Swapping residues in a minibinder against a hemerythrin-like protein

The target is a hemerythrin-like domain-containing protein from Pseudomonadota.

Target sequence: MQYLDWKSEYKSGLECIDYEHKQLVNTINAVCENLAGKDAVEEVLEQLGLLYEKITTHFALEEKLMQEQQYHLYHGHKAQHAQLLENIRTMMDAYEDGSCDTCNKSLDECLISWFSQHFQTEHGIPIHFSDTSA

Starting binder sequence: NNESEARRRFEIRLIKKRLEALDRLEEYLEEQESEEESEEEREEREQAIREVETLKKVLRRRLRRLQ

Backbone model:
């Protein structure tokens, strides 16, 4: 079962980014499936930790590519990346501290919302790259 | 079983290497502090440090589960 479908409107237009996005969609869906119906804090933290690690690596790749292409909206995208990572970190902290009463169904809705919005904001990135010629 | 233990040991070694690299990265980021930083540059550096600390926490948790 899939929670997040890959859509053509998510395509950035840059082949290496689009490949990574497809892999990330699969990872998010696996996390959501593994958390379905589970309340164990340790399992939630393990799954969110795996997601955080993969997303951090993916964003580092995107940001490096944006810098190398001298993409003029780089700082805005980097800020969006930082906010998404912060959202995940805050959720992990809430589960660890026991301050989150909400179960994993609220979690999967948050993940799906955050990432579908992120993929949509990266649609057409090559169109917005200023120029590979400096 | 021996193959499973070997894979576990390999994963542990990889995690420890990544933790060492993250320690060095955090040190580097802290050393880049400058009075000449713009507010935006300072915020980006501080966010990067928080991300490194979060990754270290994630990896330490995974290391505990493997041991």
């Amino acid at each position: 079962m899939q929670y997040l479908d890959w859509k053509s409107e998510y395509k950035s237009g840059l082949e290496c980014i689009d490949y990574e996005h497809k892999q990330l969609v699969n990872t998010i869906n696996a996390v959501c499936e593994n958390l379905a119906g589970k309340d164990a804090v340790e399992e939630v933290l393990e799954q969110l930790g795996l997601l955080y690690e993969k997303i951090t690596t993916h964003f580092a790749l995107e940001e490096k590519l944006m810098q190398e292409q001298q993409y003029h909206l780089y700082h805005g995208h980097k800020a969006q990346h930082a906010q998404l990572l912060e959202n995940i970190r805050t959720m992990m902290d809430a589960y660890e501290d026991g301050s989150c009463d909400t179960c994993n169904k609220s979690l999967d809705e948050c993940l799906i919302s955050w990432f579908s919005q992120h993929f949509q904001t990266e649609h057409g990135i090559p169109i917005h790259f200023s120029d590979t010629s400096a | 079983n021996n193959e499973s233990e070997a894979r576990r040991r390999f994963e542990i070694r990889l995690i420890k290497k990544r933790l060492e690299a993250l320690d060095r990265l955090e040190e580097y980021l802290e050393e880049q502090e400058s009075e000449e930083e713009s507010e935006e540059e300072r915020e980006e550096r501080e966010q990067a440090i928080r991300e490194v600390e979060t990754l270290k926490k994630v990896l330490r948790r995974r290391l505990r589960r493997l041991q």

All structures and outcomes here are model predictions, not experimental measurements.

Mutant 1 carries K57N and R61L. In the starting binder, our current lead, K57 forms salt bridges with target D93 and E96, and R61 rests against target L45. Can I make these swaps without losing binding?

Result: No, predicted binding drops sharply, and the lead stays. The mutant cannot be placed reliably on the target, so its contacts are unknown. Removing positive charge beside an acidic surface may hurt, but the two swaps cannot be judged separately.

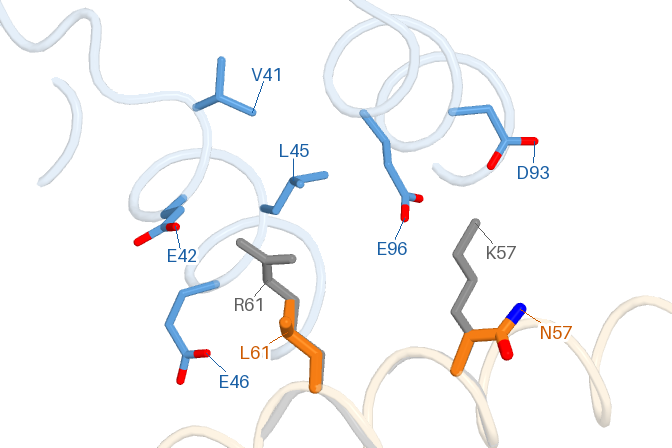
K57N and R61L overlaid on the earlier pose near target L45, D93 and E96, with old side chains gray, new ones orange and target residues blue. Only one of the repeated predictions is pictured each time, with dashes for its possible hydrogen bonds; the text goes by what most predictions agree on, which may be fewer bonds.

Mutant 2 carries E40R, on the binder's second helix, where E40 only grazes target H75. What does this swap do to affinity?

Result: It raises predicted affinity, and the mutant becomes the current lead. R40 lies against target H75 and hydrogen-bonds to it. The longer arginine probably reaches a ring that glutamate could hardly engage.

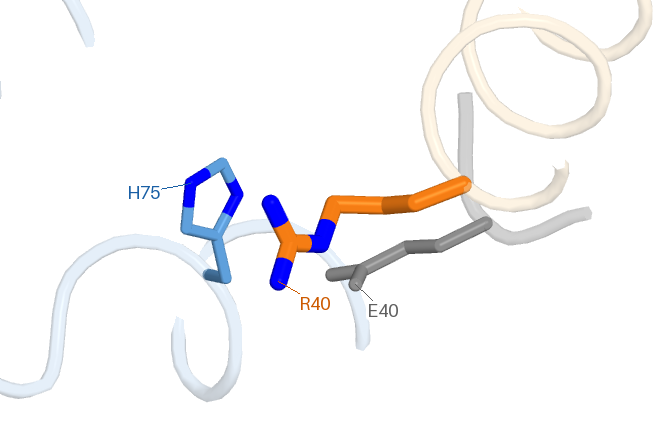
E40R beside target H75.

Mutant 3 carries T54R. Binder T54, on the second helix, sits against target Y52 and R89. How does the mutant compare with the current lead?

Result: It is predicted to bind far worse and is set aside. No dependable bound arrangement emerges. A long, positive side chain may crowd a spot suited to threonine and repel target R89.

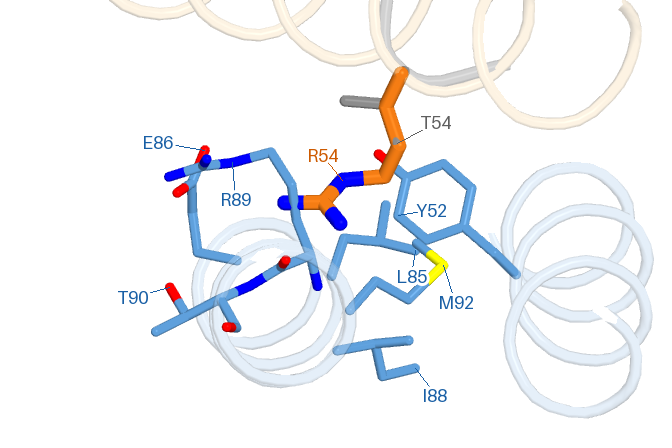
T54R overlaid on the earlier pose, among target Y52, L85, R89 and M92.

Mutant 4 carries R61Y. In the current lead, binder R61 touches target L45 and forms a salt bridge with target E96. What is the verdict: tighter, looser or the same?

Result: Much looser in the prediction, with no trustworthy placement, so R61 stays. Tyrosine, like the leucine tried earlier, offers nonpolar surface but no charge. This suggests that the position needs arginine's positive tip as well as its hydrocarbon stem.

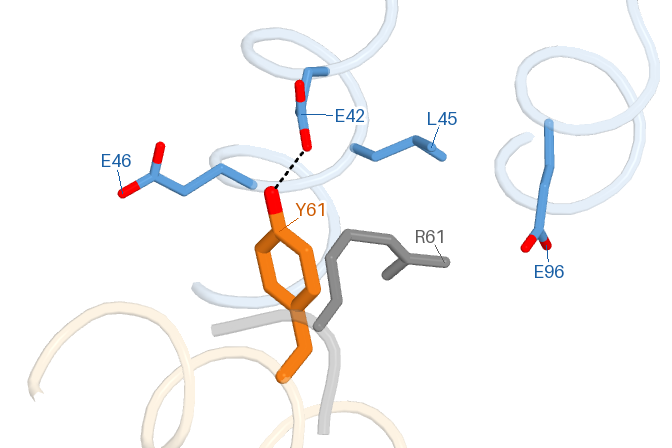
R61Y with target E42, L45, E46 and E96.

Mutant 5 carries R62K. Binder R62, late in the second helix, forms salt bridges with target E46 and E53. True or false: this mutant and the current lead bind about equally?

Result: False; it is predicted to bind worse, and R62 stays. K62 keeps the bridge to target E53 but loses E46. Arginine's broad guanidinium group can apparently span both glutamates, whereas lysine's compact amine cannot.

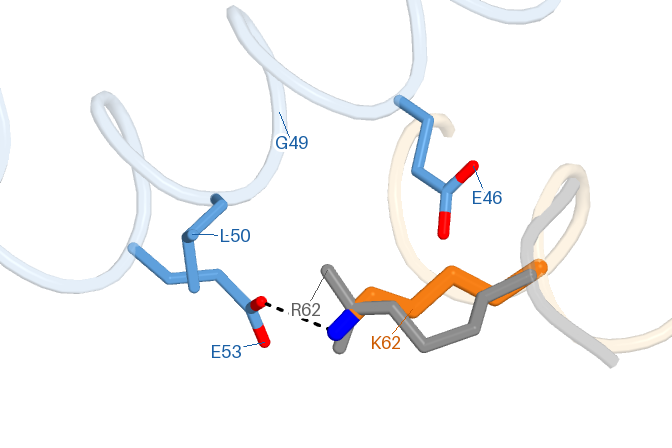
R62K with target E46, G49, L50 and E53.

Mutant 6 carries R40D and R65Y. Binder R40 leans on target H75 and hydrogen-bonds to it. R65, near the binder's C terminus, contacts target E46 and hydrogen-bonds to the backbone of target E42. Can I order this pair without worrying about binding?

Result: No, binding is expected to fall steeply, and neither swap is kept. The modelled complex is too uncertain to show contacts. Aspartate may be too short to reach target H75, and tyrosine brings no positive charge to the target's glutamates; either or both could be responsible.

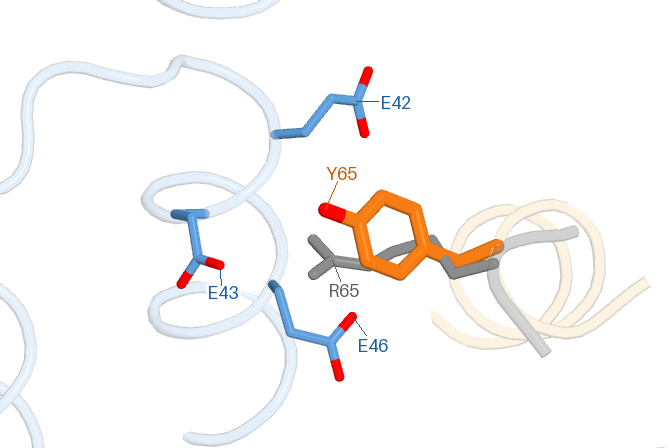
R65Y with target E42, E43 and E46.

Mutant 7 carries V58I. Binder V58, on the second helix, nestles against target G49, E53 and M92. What happens to affinity?

Result: Computed affinity rises, making this the current lead. I58 keeps those contacts and also reaches target Y52. Glycine has no side chain, so target G49 probably leaves a hollow that the slightly larger isoleucine fills better.

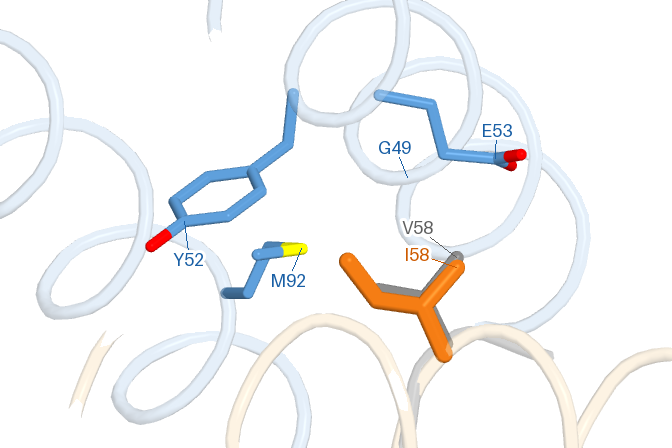
V58I with target G49, Y52, E53 and M92.

Mutant 8 carries R62K, now alongside I58. Binder R62 still pairs with target E46 and E53. How does binding compare with that of the current lead?

Result: It is again predicted to be worse, so arginine remains. Lysine once more holds only target E53, supporting the idea that the shape of the charged group matters here.

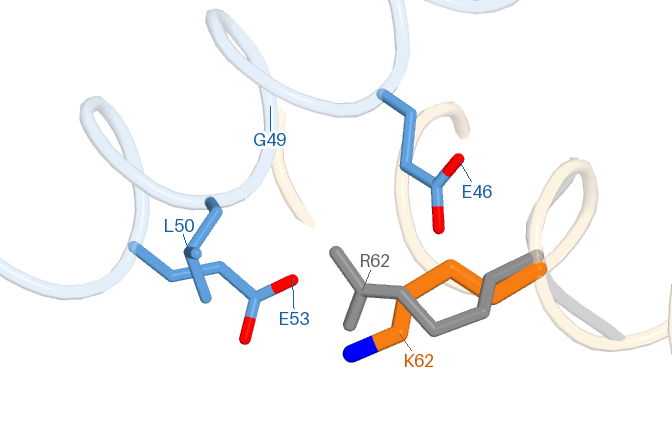
R62K near target E46 and E53.

Mutant 9 carries Q47N and K57Y, both on the second helix. Binder Q47 touches target A82, and K57 forms salt bridges with target D93 and E96. Is binding tighter, looser or the same?

Result: Tighter, by prediction, and both swaps enter the current lead. N47 still touches target A82, while Y57 replaces the salt bridges with a hydrogen bond to target E96. Binder R65 also loses a salt bridge to target E46. These contacts do not readily explain the gain, and neither swap can be credited alone. They do suggest that losing K57's charge was not the main trouble in mutant 1.

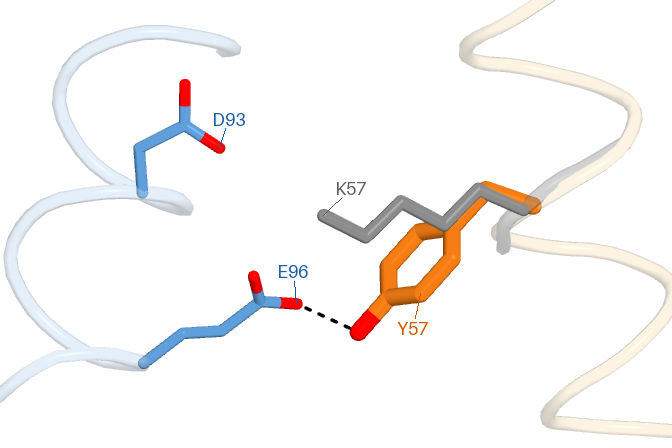
K57Y with target D93 and E96.

Mutant 10 carries I58A. Binder I58 fits against target G49, Y52, E53 and M92. True or false: binding stays about level with the current lead?

Result: False; modelled binding is far worse, with no reliable docked position, and I58 stays. Alanine likely leaves the hollow unfilled. The order of isoleucine, then valine, then alanine points to a need for nonpolar bulk.

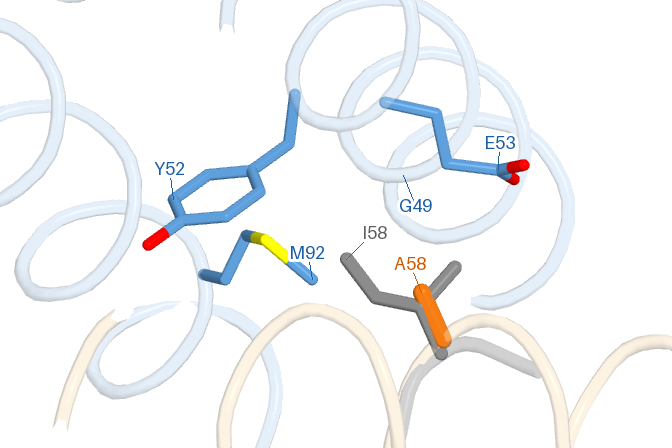
I58A overlaid on the earlier pose, with target G49, Y52, E53 and M92.

Mutant 11 carries R13A and E51Q. R13, on the binder's first helix, has no lasting target contact, while E51, on the second, lies against target L85. Can I make both swaps without giving up binding?

Result: Yes, binding is predicted to improve, and this becomes the current lead. A13 makes no lasting contact either, and Q51 still meets target L85. Elsewhere, binder Y57 now touches target M92, and R65 gains packing and a salt bridge with target E46. Removing a negative charge facing an acidic target may help, but the effect of E51Q is not isolated.

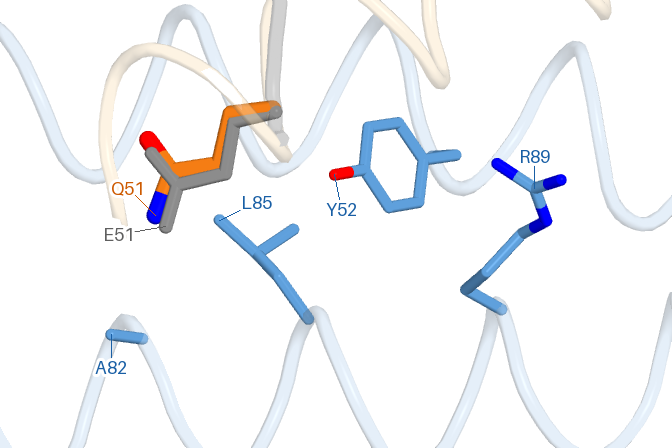
E51Q with target Y52, A82, L85 and R89.

Mutant 12 carries E44T and R65M on the second helix. Binder E44 hydrogen-bonds to target H75 and rests on target K78, while R65 lies along target E46 and forms a salt bridge with it. What does the pair do to affinity?

Result: It reduces predicted affinity and is dropped. T44 only brushes target K78, and M65 only brushes target E42. Threonine seems too short, and methionine cannot form a salt bridge, though each swap's share of the loss is unknown.

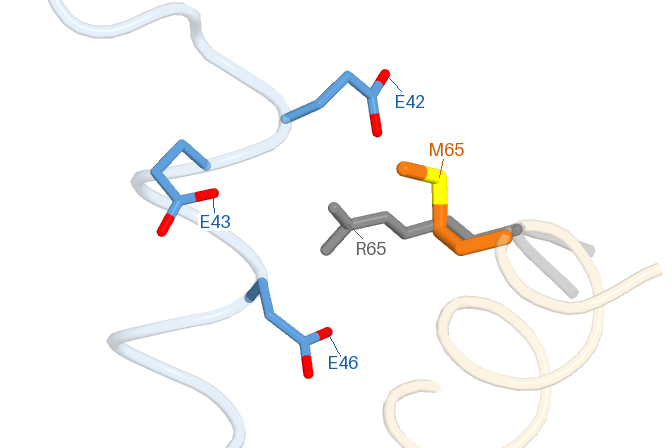
R65M with target E42, E43 and E46.

Mutant 13 carries E39R and R42K. Both positions are on the binder's second helix, and neither consistently meets the target. How does the mutant compare with the current lead?

Result: It is predicted to bind comparably, and the lead is unchanged. Neither new residue engages the target, which probably explains the tie. Binder R65 loses its packing against target E46, with no evident cost.

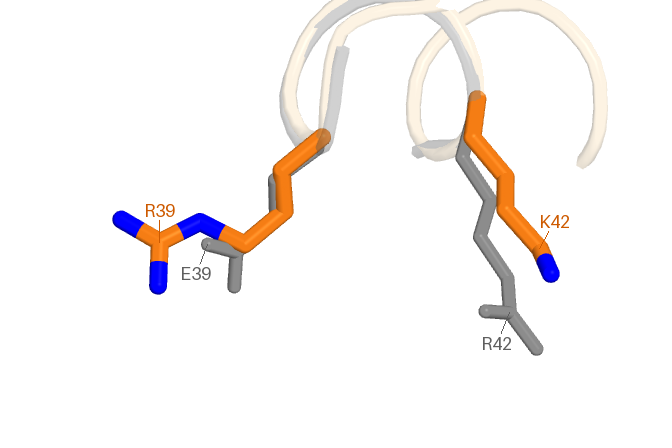
E39R and R42K, with no target residue near enough to draw.

Mutant 14 carries E11R on the binder's first helix and E39R on its second. Neither glutamate has a stable target contact. What is the verdict: tighter, looser or the same?

Result: About the same, as computed, so neither swap is kept. The arginines find no steady partner. Extra positive charge away from the interface seems to add little, even against an acidic target.

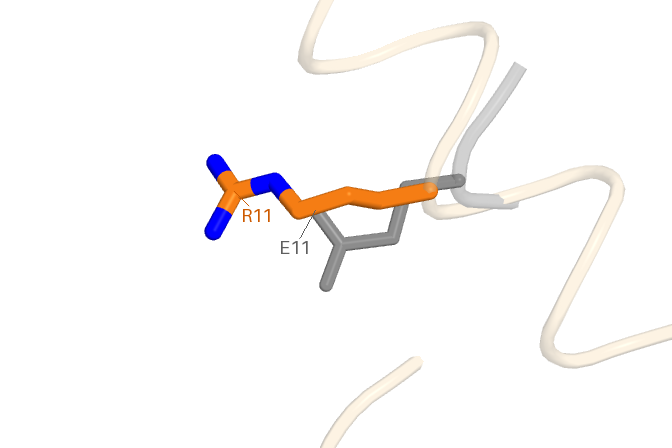
E11R, with no target residue within drawing range.

Mutant 15 carries R18I and R65K. From the first helix, binder R18 forms a salt bridge with target E53, while R65 lies against target E46 and pairs with its charge. True or false: the mutant and the current lead bind about equally?

Result: False; predicted binding is far weaker, and the lead stands. No credible bound structure is available to inspect. Isoleucine cannot bridge to target E53, and lysine may be an imperfect substitute at binder position 65, but these effects cannot be separated.

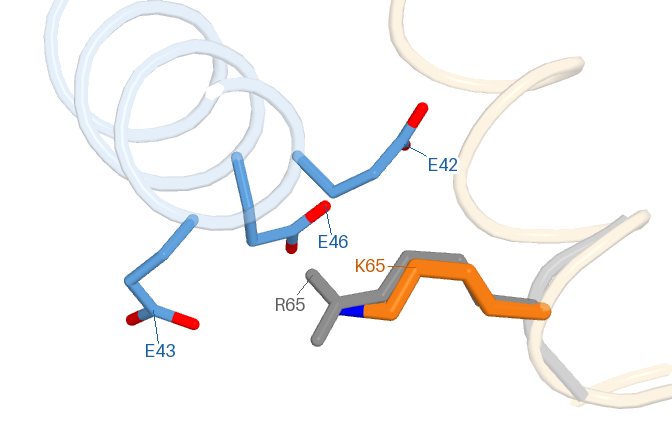
R65K overlaid on the earlier pose, with target E42, E43 and E46.

Mutant 16 carries E11R and V52A, on the binder's first and second helices respectively. Neither original residue keeps in contact with the target. Can I order this mutant without sacrificing binding?

Result: Yes, binding is expected to hold steady, though the current lead is retained. R11 and A52 also lack stable target contacts, which is probably why little changes.

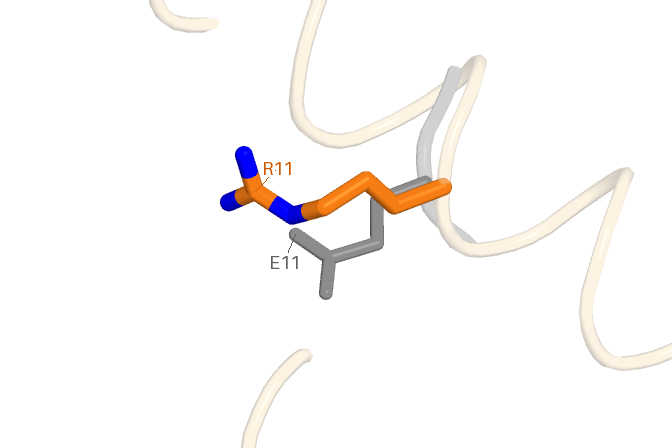
E11R, with no target residue close enough to show.

The best design overall is mutant 11, which carries R13A, E40R, Q47N, E51Q, K57Y and V58I. It is predicted to bind far better than the starting binder, and its interface is modelled with confidence.

Final binder sequence: NNESEARRRFEIALIKKRLEALDRLEEYLEEQESEEESEREREERENAIRQVETLKYILRRRLRRLQ

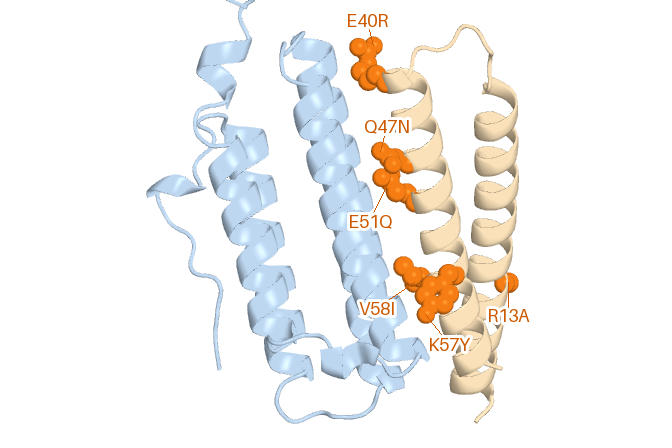
The whole final complex, with the target pale blue, the binder pale orange and side chains that differ from the start as orange spheres.

The predictions favor a binder helix with a snug centre. Binder position 58 does best with isoleucine among the residues tried, against target G49, Y52, E53 and M92. Beside it, binder L55 meets target Y52 and E53, and the compact T54 touches target Y52 and hydrogen-bonds to target R89.

Around this centre, they favor arginines facing the target's glutamates. In the final model, with the binder residue named first, R18 pairs with E53, R50 with E86, R61 with E42, R62 with E46 and E53, and R65 with E46. Single swaps support this at positions 61 and 62; R18 and R65 change only in paired swaps, and R50 is untested.

Toward target H75 and K78, the predictions favor long polar side chains, as in binder R40 and E44. Neutral N47, Q51 and Y57 appear to suit target A82, L85 and M92 respectively, although each arrives with a second swap. The changes to avoid are shrinking binder position 58, putting arginine at 54, and replacing the interface arginines with uncharged residues or, at 62, even with lysine. The swaps tried at binder positions 11, 39, 42 and 52 make little predicted difference.